# Antibody variants against the N-terminal domain of RasGEF1A

The target is the N-terminal Ras-GEF domain of Ras-GEF domain-containing family member 1A from Xenopus tropicalis.

Target sequence: QDGSLVSGSLEVLIERLVPTLDYYPDKTYIFTFLLSARIFIHPYEILAKVGQMCIKQKQQLESGSEADKAKLKSFAAKIIQLLREWTETFPFDFQDERARKEMKEIAQRITQCDEENGTIKKSISQMTQNVL

Starting Fv, with VH and VL each numbered sequentially: VH: QVQLQQWGAGLLKPSETLSLTCAVYGGSFSNSILSWIRQPPGKGLEWIGEISQSGNTNYNPSLKSRVTMSVDTSKNQFSLKVSSVTAADTAVYFCARDEKPVVDEIVWGKGTTVTVSS VL: QSVLTQPPSASGTPGQRVSISCSGSSSNSGIPFVWWYQQLPGTAPKLLIFLNNKRPSGVPDRFSGSKSGTSASLAISGLRSEDEADYYCAAFDDSLSGWVFGTGTKVTVL

Structure prediction before any mutation:
Amino acid sequence: QDGSLVSGSLEVLIERLVPTLDYYPDKTYIFTFLLSARIFIHPYEILAKVGQMCIKQKQQLESGSEADKAKLKSFAAKIIQLLREWTETFPFDFQDERARKEMKEIAQRITQCDEENGTIKKSISQMTQNVL
Amino acid sequence: QVQLQQWGAGLLKPSETLSLTCAVYGGSFSNSILSWIRQPPGKGLEWIGEISQSGNTNYNPSLKSRVTMSVDTSKNQFSLKVSSVTAADTAVYFCARDEKPVVDEIVWGKGTTVTVSS
Amino acid sequence: QSVLTQPPSASGTPGQRVSISCSGSSSNSGIPFVWWYQQLPGTAPKLLIFLNNKRPSGVPDRFSGSKSGTSASLAISGLRSEDEADYYCAAFDDSLSGWVFGTGTKVTVL
Repeated sequence: QDGSLVSGSLEVLIERLVPTLDYYPDKTYIFTFLLSARIFIHPYEILAKVGQMCIKQKQQLESGSEADKAKLKSFAAKIIQLLREWTETFPFDFQDERARKEMKEIAQRITQCDEENGTIKKSISQMTQNVL
Repeated sequence: QVQLQQWGAGLLKPSETLSLTCAVYGGSFSNSILSWIRQPPGKGLEWIGEISQSGNTNYNPSLKSRVTMSVDTSKNQFSLKVSSVTAADTAVYFCARDEKPVVDEIVWGKGTTVTVSS
Repeated sequence: QSVLTQPPSASGTPGQRVSISCSGSSSNSGIPFVWWYQQLPGTAPKLLIFLNNKRPSGVPDRFSGSKSGTSASLAISGLRSEDEADYYCAAFDDSLSGWVFGTGTKVTVL
């Protein structure tokens, strides 16, 4: 907020990483942020913040109208796609057990109501394979 | 307009420690990824490592055991030390600064020639 | 350490198009983004292309970059005598958690 790299500006940059119903970060931003951020903050800490933002958004959709609840599948797919791109581009970020744990928790929580979506299932399989 | 000024001892004997310093002017030090790169005479570029303002480092694995980088945020400076030098460490050493997450604002210092006598 | 391989030299006459390849050797199944640097004799490298195909302000549009799979290319169209320099690609190698420069290409203008 005041230009501080440690708290304010980093949190805003992480916010730009997180998809919403109408937004998905472009591939260039995903790459450049994750590349440059590792010298400032551990990947597991970024994942924890992403998870918090994802869960908050999911809860807002669950408590809303039927139209909002119907969009949960689209939102979940975007979050899983972000994790897939991360694991494809920087698989070594996930050698840290804490990062794998945060990723698994996000994936589990965001897909609880949509286990039959073939695209999401395929993406989960790919991201698991990337980090083995 | 970011500018870099670098300095340090240019002539060393084997087993000594190389020590170089780079100062950053005209840009935010706190948003910077600060790097050292070297180039032996007539050869290509070799990345040595990078450091953030908080002192977090990332080193070339082939050099990691001999390399230490540090920052002095009060002076907007960062430094490189390479221990136990040999003739193979003879090179021009460049400092460089880039700003996260932007990757098109990298600025290089003019280089410091370091010669390790044989 | 991983190696980004470039041809050691390339040449052309003024006005011609010259292309320089950059390819990974083994440990990186994909290099998503490549940087290109120009180094004029006796000077520090200068950023020419970033993120495969983007030019910083001030770089002429006769310099262009592209990437396909694990191979990247820098093209210089309308070759000029001032383009005579060494050119290096660079990429981040996640397996090493570090940057790797290509082997370098000396461009000669005939």

All structures and binding outcomes here are computed predictions rather than measurements.

## Trial 1

Three mutations come together: E to F at VH position 50, P to V at VL position 32 and S to V at VL position 95. VH E50 grazes target I39, while VL P32 and S95 rest on target F31 and F92, respectively.

When you put these into the binder, predicted affinity falls sharply. No reliable pose emerges, and the loss cannot be assigned to one mutation.

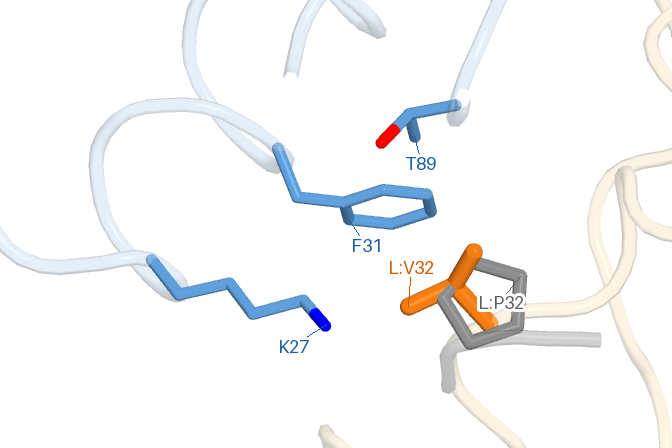
P to V at VL position 32, with the old side chain gray, the new one orange and target K27, F31 and T89 blue. Dashes in these pictures mark polar contacts in a single prediction; the description keeps to bonds found in a majority of the models.

## Trial 2

The mutation is P to S at VH position 101, in CDR-H3, where the proline lies against target L13.

Predicted binding becomes much worse than that of the starting design, with no convincing placement on the target. Serine may cost both a nonpolar contact and the backbone restraint of the proline ring.

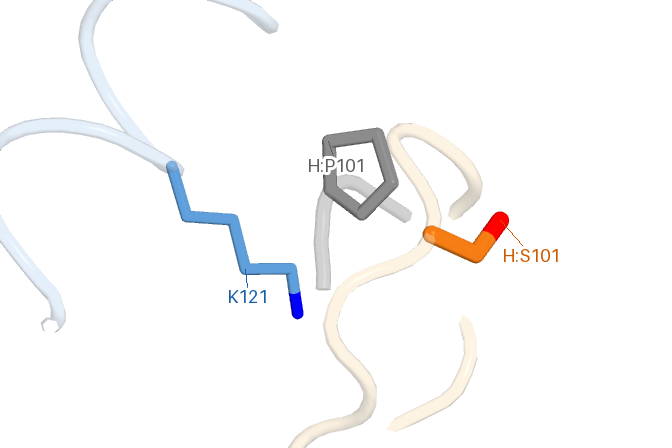
P to S at VH position 101, with target K121 and the old binder overlaid on the new pose.

## Trial 3

This trial pairs K to H at VH position 100 with P to Y at VL position 32. The lysine touches target L5 and F40, and the proline target F31.

In this variant, modelled recognition is far poorer than at the start. The pose is uncertain; either new ring might fit badly, but their effects cannot be separated.

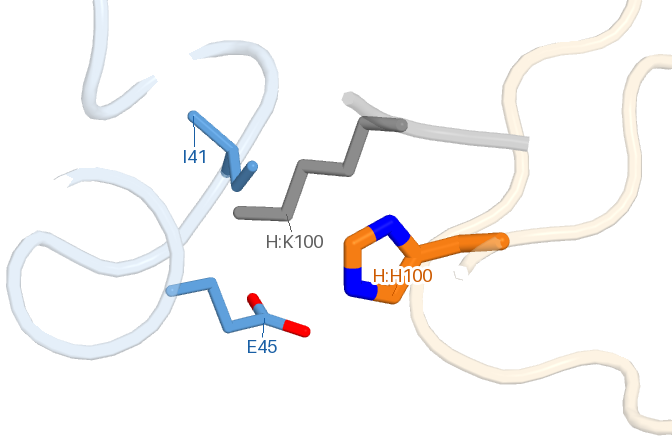
K to H at VH position 100, with target I41 and E45 and the old binder overlaid on the new pose.

## Trial 4

D to N at VL position 94 removes a charge from CDR-L3. The aspartate forms a salt bridge with target R38, touches target F90 and F92, and hydrogen-bonds to the latter's backbone. It also lies near the negatively charged target D93.

The change is about neutral for predicted binding and is not kept. Asparagine still touches target F92 and now bonds to the backbone of target T89. That bond and relief from charge repulsion plausibly offset the lost salt bridge.

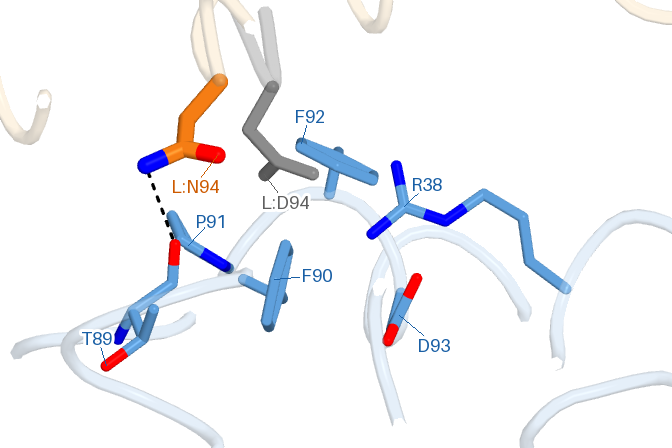
D to N at VL position 94, with target R38, T89, F90, F92 and D93.

## Trial 5

N to G at VH position 31 strips the side chain from a CDR-H1 residue with no consistent target contact.

The variant is expected to bind more weakly than the starting design. Glycine only brushes target G3, L5 and F40. Its neighbours engage the target's N-terminal residues, but VH I33 loses target S36 and VH K100 loses target F40. A more flexible loop may be disturbing that packing.

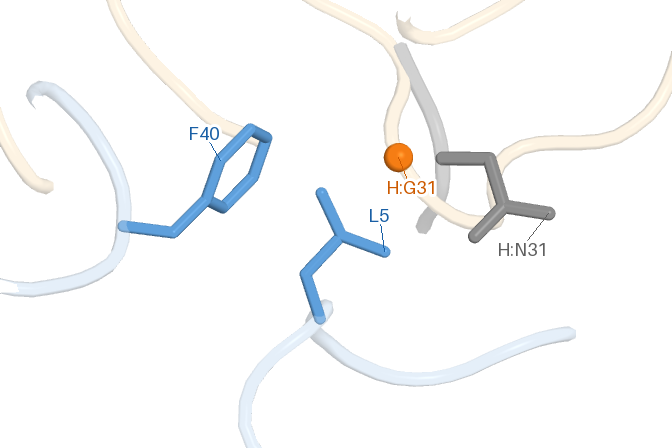
N to G at VH position 31, with target L5 and F40.

## Trial 6

The mutations are I to L at VH position 106, S to T at VL position 29 and P to L at VL position 32. Only the proline has a steady partner, target F31.

With all three in place, computed affinity drops far below that of the start, and no dependable pose remains. Every variant replacing VL P32 has fared badly, suggesting that it shapes CDR-L1, although it never changes alone.

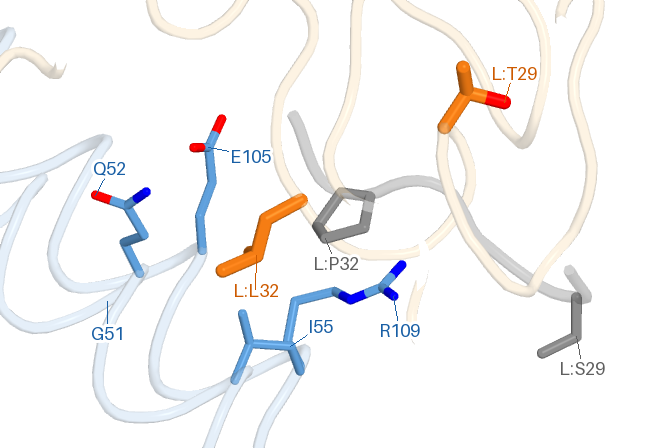
P to L at VL position 32 and S to T at VL position 29, with target Q52, I55, E105 and R109 and the old binder overlaid on the new pose.

## Trial 7

Here I to Q at VH position 33 joins F to L at VL position 33 and F to W at VL position 92. VH I33 contacts target S36 and F40, VL F33 meets target F31, and VL F92 sits against target L35, R38 and F90.

Predicted recognition is much poorer, so the start remains the best design so far. Three hydrophobic contact residues change at once, and without a trustworthy pose the cause is unresolved.

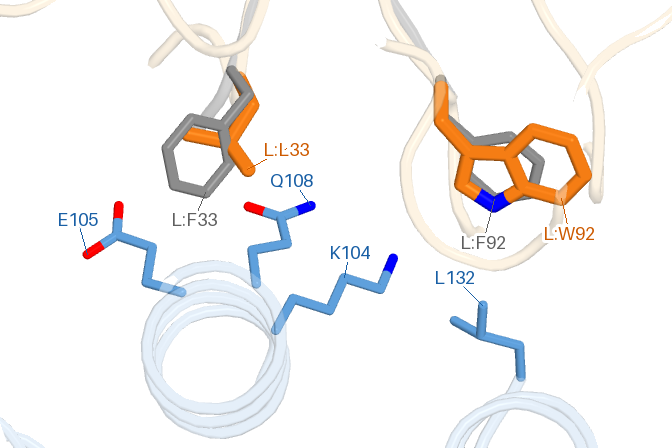
F to W at VL position 92 and F to L at VL position 33, with target K104, E105, Q108 and L132 and the old binder overlaid on the new pose.

## Trial 8

K to P at VH position 100 accompanies S to Q at VL position 97. The lysine lies on target L5 and F40, while the serine scarcely reaches target R38.

Introduced together, they greatly improve predicted binding and give the best design so far. VH P100 contacts target S36 and F40, while VL Q97 hydrogen-bonds to target R38 and leans on target F92. Proline may stiffen CDR-H3 and glutamine offers longer polar reach, but this trial cannot divide the credit.

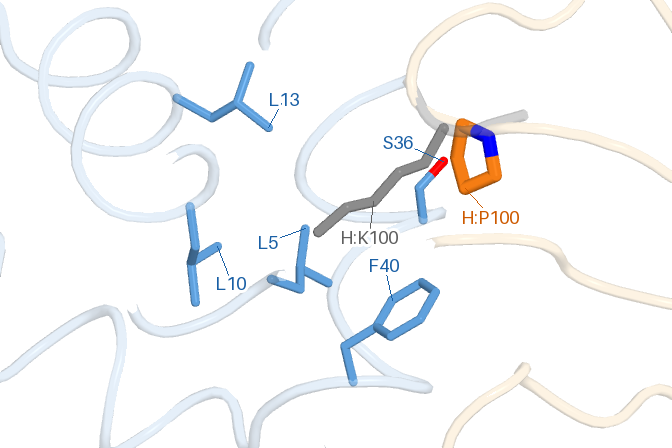
K to P at VH position 100, with target L5, L13, S36 and F40.

## Trial 9

I to L at VH position 33 moves the branch point of a side chain now touching target I39 and F40.

The variant is expected to bind slightly more weakly than the trial 8 design. Leucine retains only target I39, the pose shifts, and VH S52 loses both target residues. Isoleucine's shape apparently suits this patch a little better.

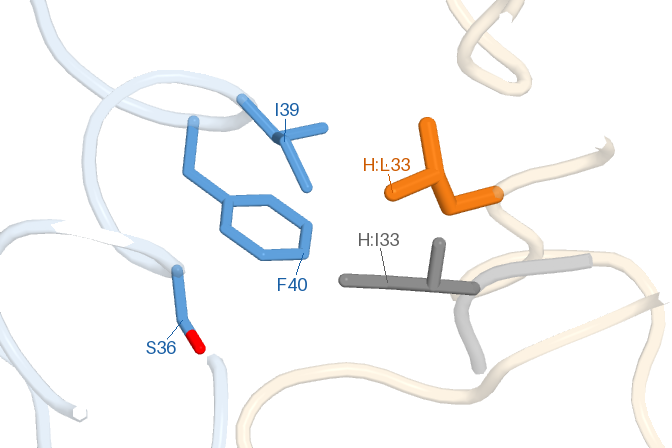
I to L at VH position 33, with target S36, I39 and F40.

## Trial 10

Q to I at VL position 97 replaces the residue that bonds to target R38 and touches target F92.

When you make this mutation, predicted affinity falls steeply from that of the trial 8 design. No pose is reliable, but isoleucine's side chain cannot hydrogen-bond and is probably a poor partner for the arginine.

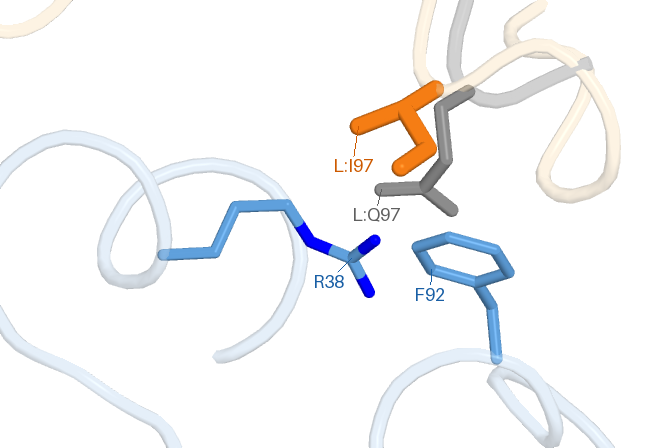
Q to I at VL position 97, with target R38 and F92.

## Trial 11

F to W at VL position 92 now comes alone, enlarging the ring that meets target L35, R38 and F90.

Modelled binding improves slightly, and the mutation is carried forward. Tryptophan keeps target L35 and R38 but not F90, while VL D94 loses its packing against target F92 and its proximity to target D93. Reduced repulsion might explain the small gain. Tryptophan alone is thus unlikely to account for trial 7.

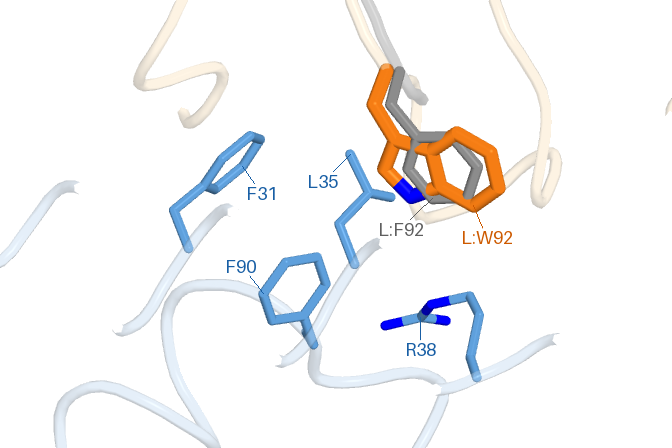
F to W at VL position 92, with target F31, L35, R38 and F90.

## Trial 12

N to S at VH position 56 shortens a CDR-H2 residue that touches target I39 and hydrogen-bonds to its backbone.

Predicted recognition roughly equals that of the best design so far, and asparagine stays. Serine makes both interactions too, so either small polar residue seems adequate. New CDR-H1 hydrogen bonds to target Q1 and S4 bring no evident benefit.

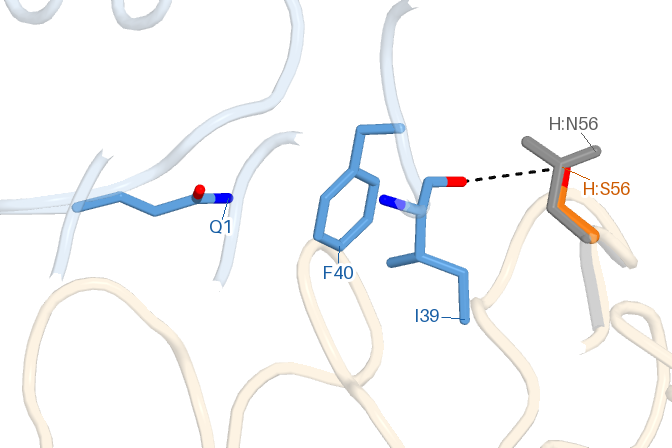
N to S at VH position 56, with target Q1, I39 and F40.

## Trial 13

P to K at VH position 100 and W to F at VL position 92 restore two starting residues. The proline contacts target S36 and F40, and the tryptophan target L35 and R38.

The pair is a slight setback for predicted binding and is not kept. Lysine retains target F40, and phenylalanine regains target F90. This variant differs from the start only by VL Q97, so the small loss suggests that glutamine supplies much of the gain in trial 8.

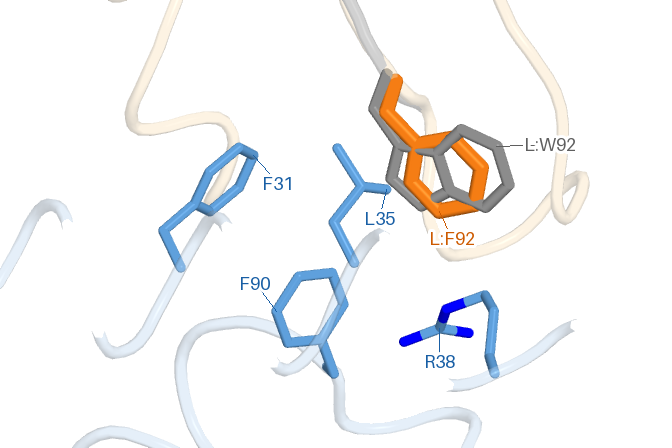
W to F at VL position 92, with target F31, L35, R38 and F90.

## Trial 14

P to K at VH position 100 is now paired with V to P at VH position 103. The outgoing proline touches target S36 and F40, and the valine target T32.

Binding is expected to be on par with the trial 11 design, which is retained. Neither new residue has a steady contact, but VH V102 takes over target T32, and both VH P101 and V102 make backbone hydrogen bonds to target S36. The loop appears to compensate by rearranging.

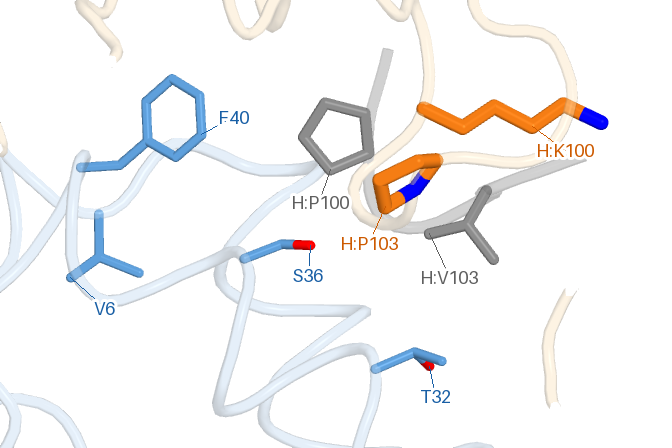
P to K at VH position 100 and V to P at VH position 103, with target V6, T32, S36 and F40.

## Trial 15

VH receives S to V at position 52, T to I at position 57 and P to M at position 101. The serine contacts target I39 and F40, the threonine skims target I39, and the proline touches target L13.

When you put these in, predicted affinity rises slightly, and all three are kept. VH V52 and I57 retain their predecessors' partners. VH M101 reaches target L13, Y29, T32 and F33 and makes a backbone hydrogen bond to target S36. This broader packing may help, partly offset by VH V103 and VL L51 losing target T32, but no mutation is tested alone.

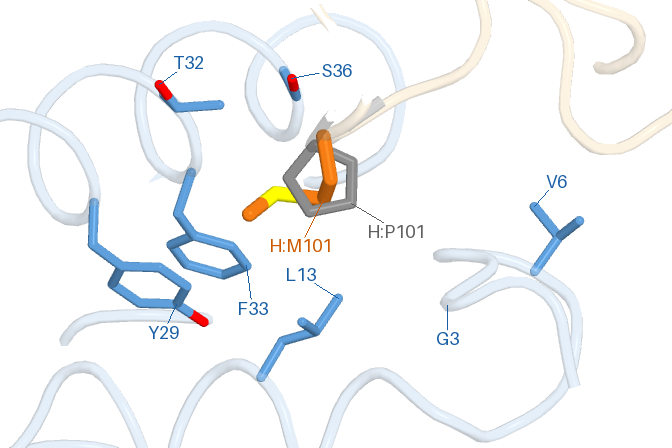
P to M at VH position 101, with target L13, Y29, T32, F33 and S36.

## The resulting design and the target's preferences

The trial 15 design is the best overall, with far better predicted binding than the start. It carries VH V52, I57, P100 and M101, and VL W92 and Q97.

Final sequence: VH: QVQLQQWGAGLLKPSETLSLTCAVYGGSFSNSILSWIRQPPGKGLEWIGEIVQSGNINYNPSLKSRVTMSVDTSKNQFSLKVSSVTAADTAVYFCARDEPMVVDEIVWGKGTTVTVSS VL: QSVLTQPPSASGTPGQRVSISCSGSSSNSGIPFVWWYQQLPGTAPKLLIFLNNKRPSGVPDRFSGSKSGTSASLAISGLRSEDEADYYCAAWDDSLQGWVFGTGTKVTVL

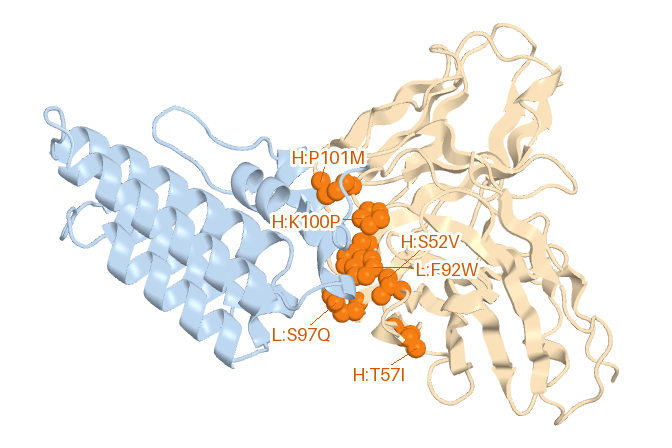
The final complex, with the target pale blue, the binder pale orange and side chains that differ from the start as orange spheres.

The predictions favor hydrophobic coverage of the target's helical surface. Branched VH I33 and V52 meet target I39 and F40, while the long, flexible VH M101 reaches target L13 and F33. The rings of VL P32, F33 and W35 gather around target F31, and VL W92 and W99 cover target L35.

Among polar residues, they most clearly favor glutamine at VL position 97, which touches target F92, although its bond to target R38 is absent from the final model. VL position 94 accepts aspartate or asparagine, VH position 56 asparagine or serine, and VH position 100 appears to tolerate lysine as well as proline.

They argue against serine at VH position 101, isoleucine at VL position 97, glycine at VH position 31 and, mildly, leucine at VH position 33. Replacing VL P32 also looks risky, though that evidence comes only from combined mutations.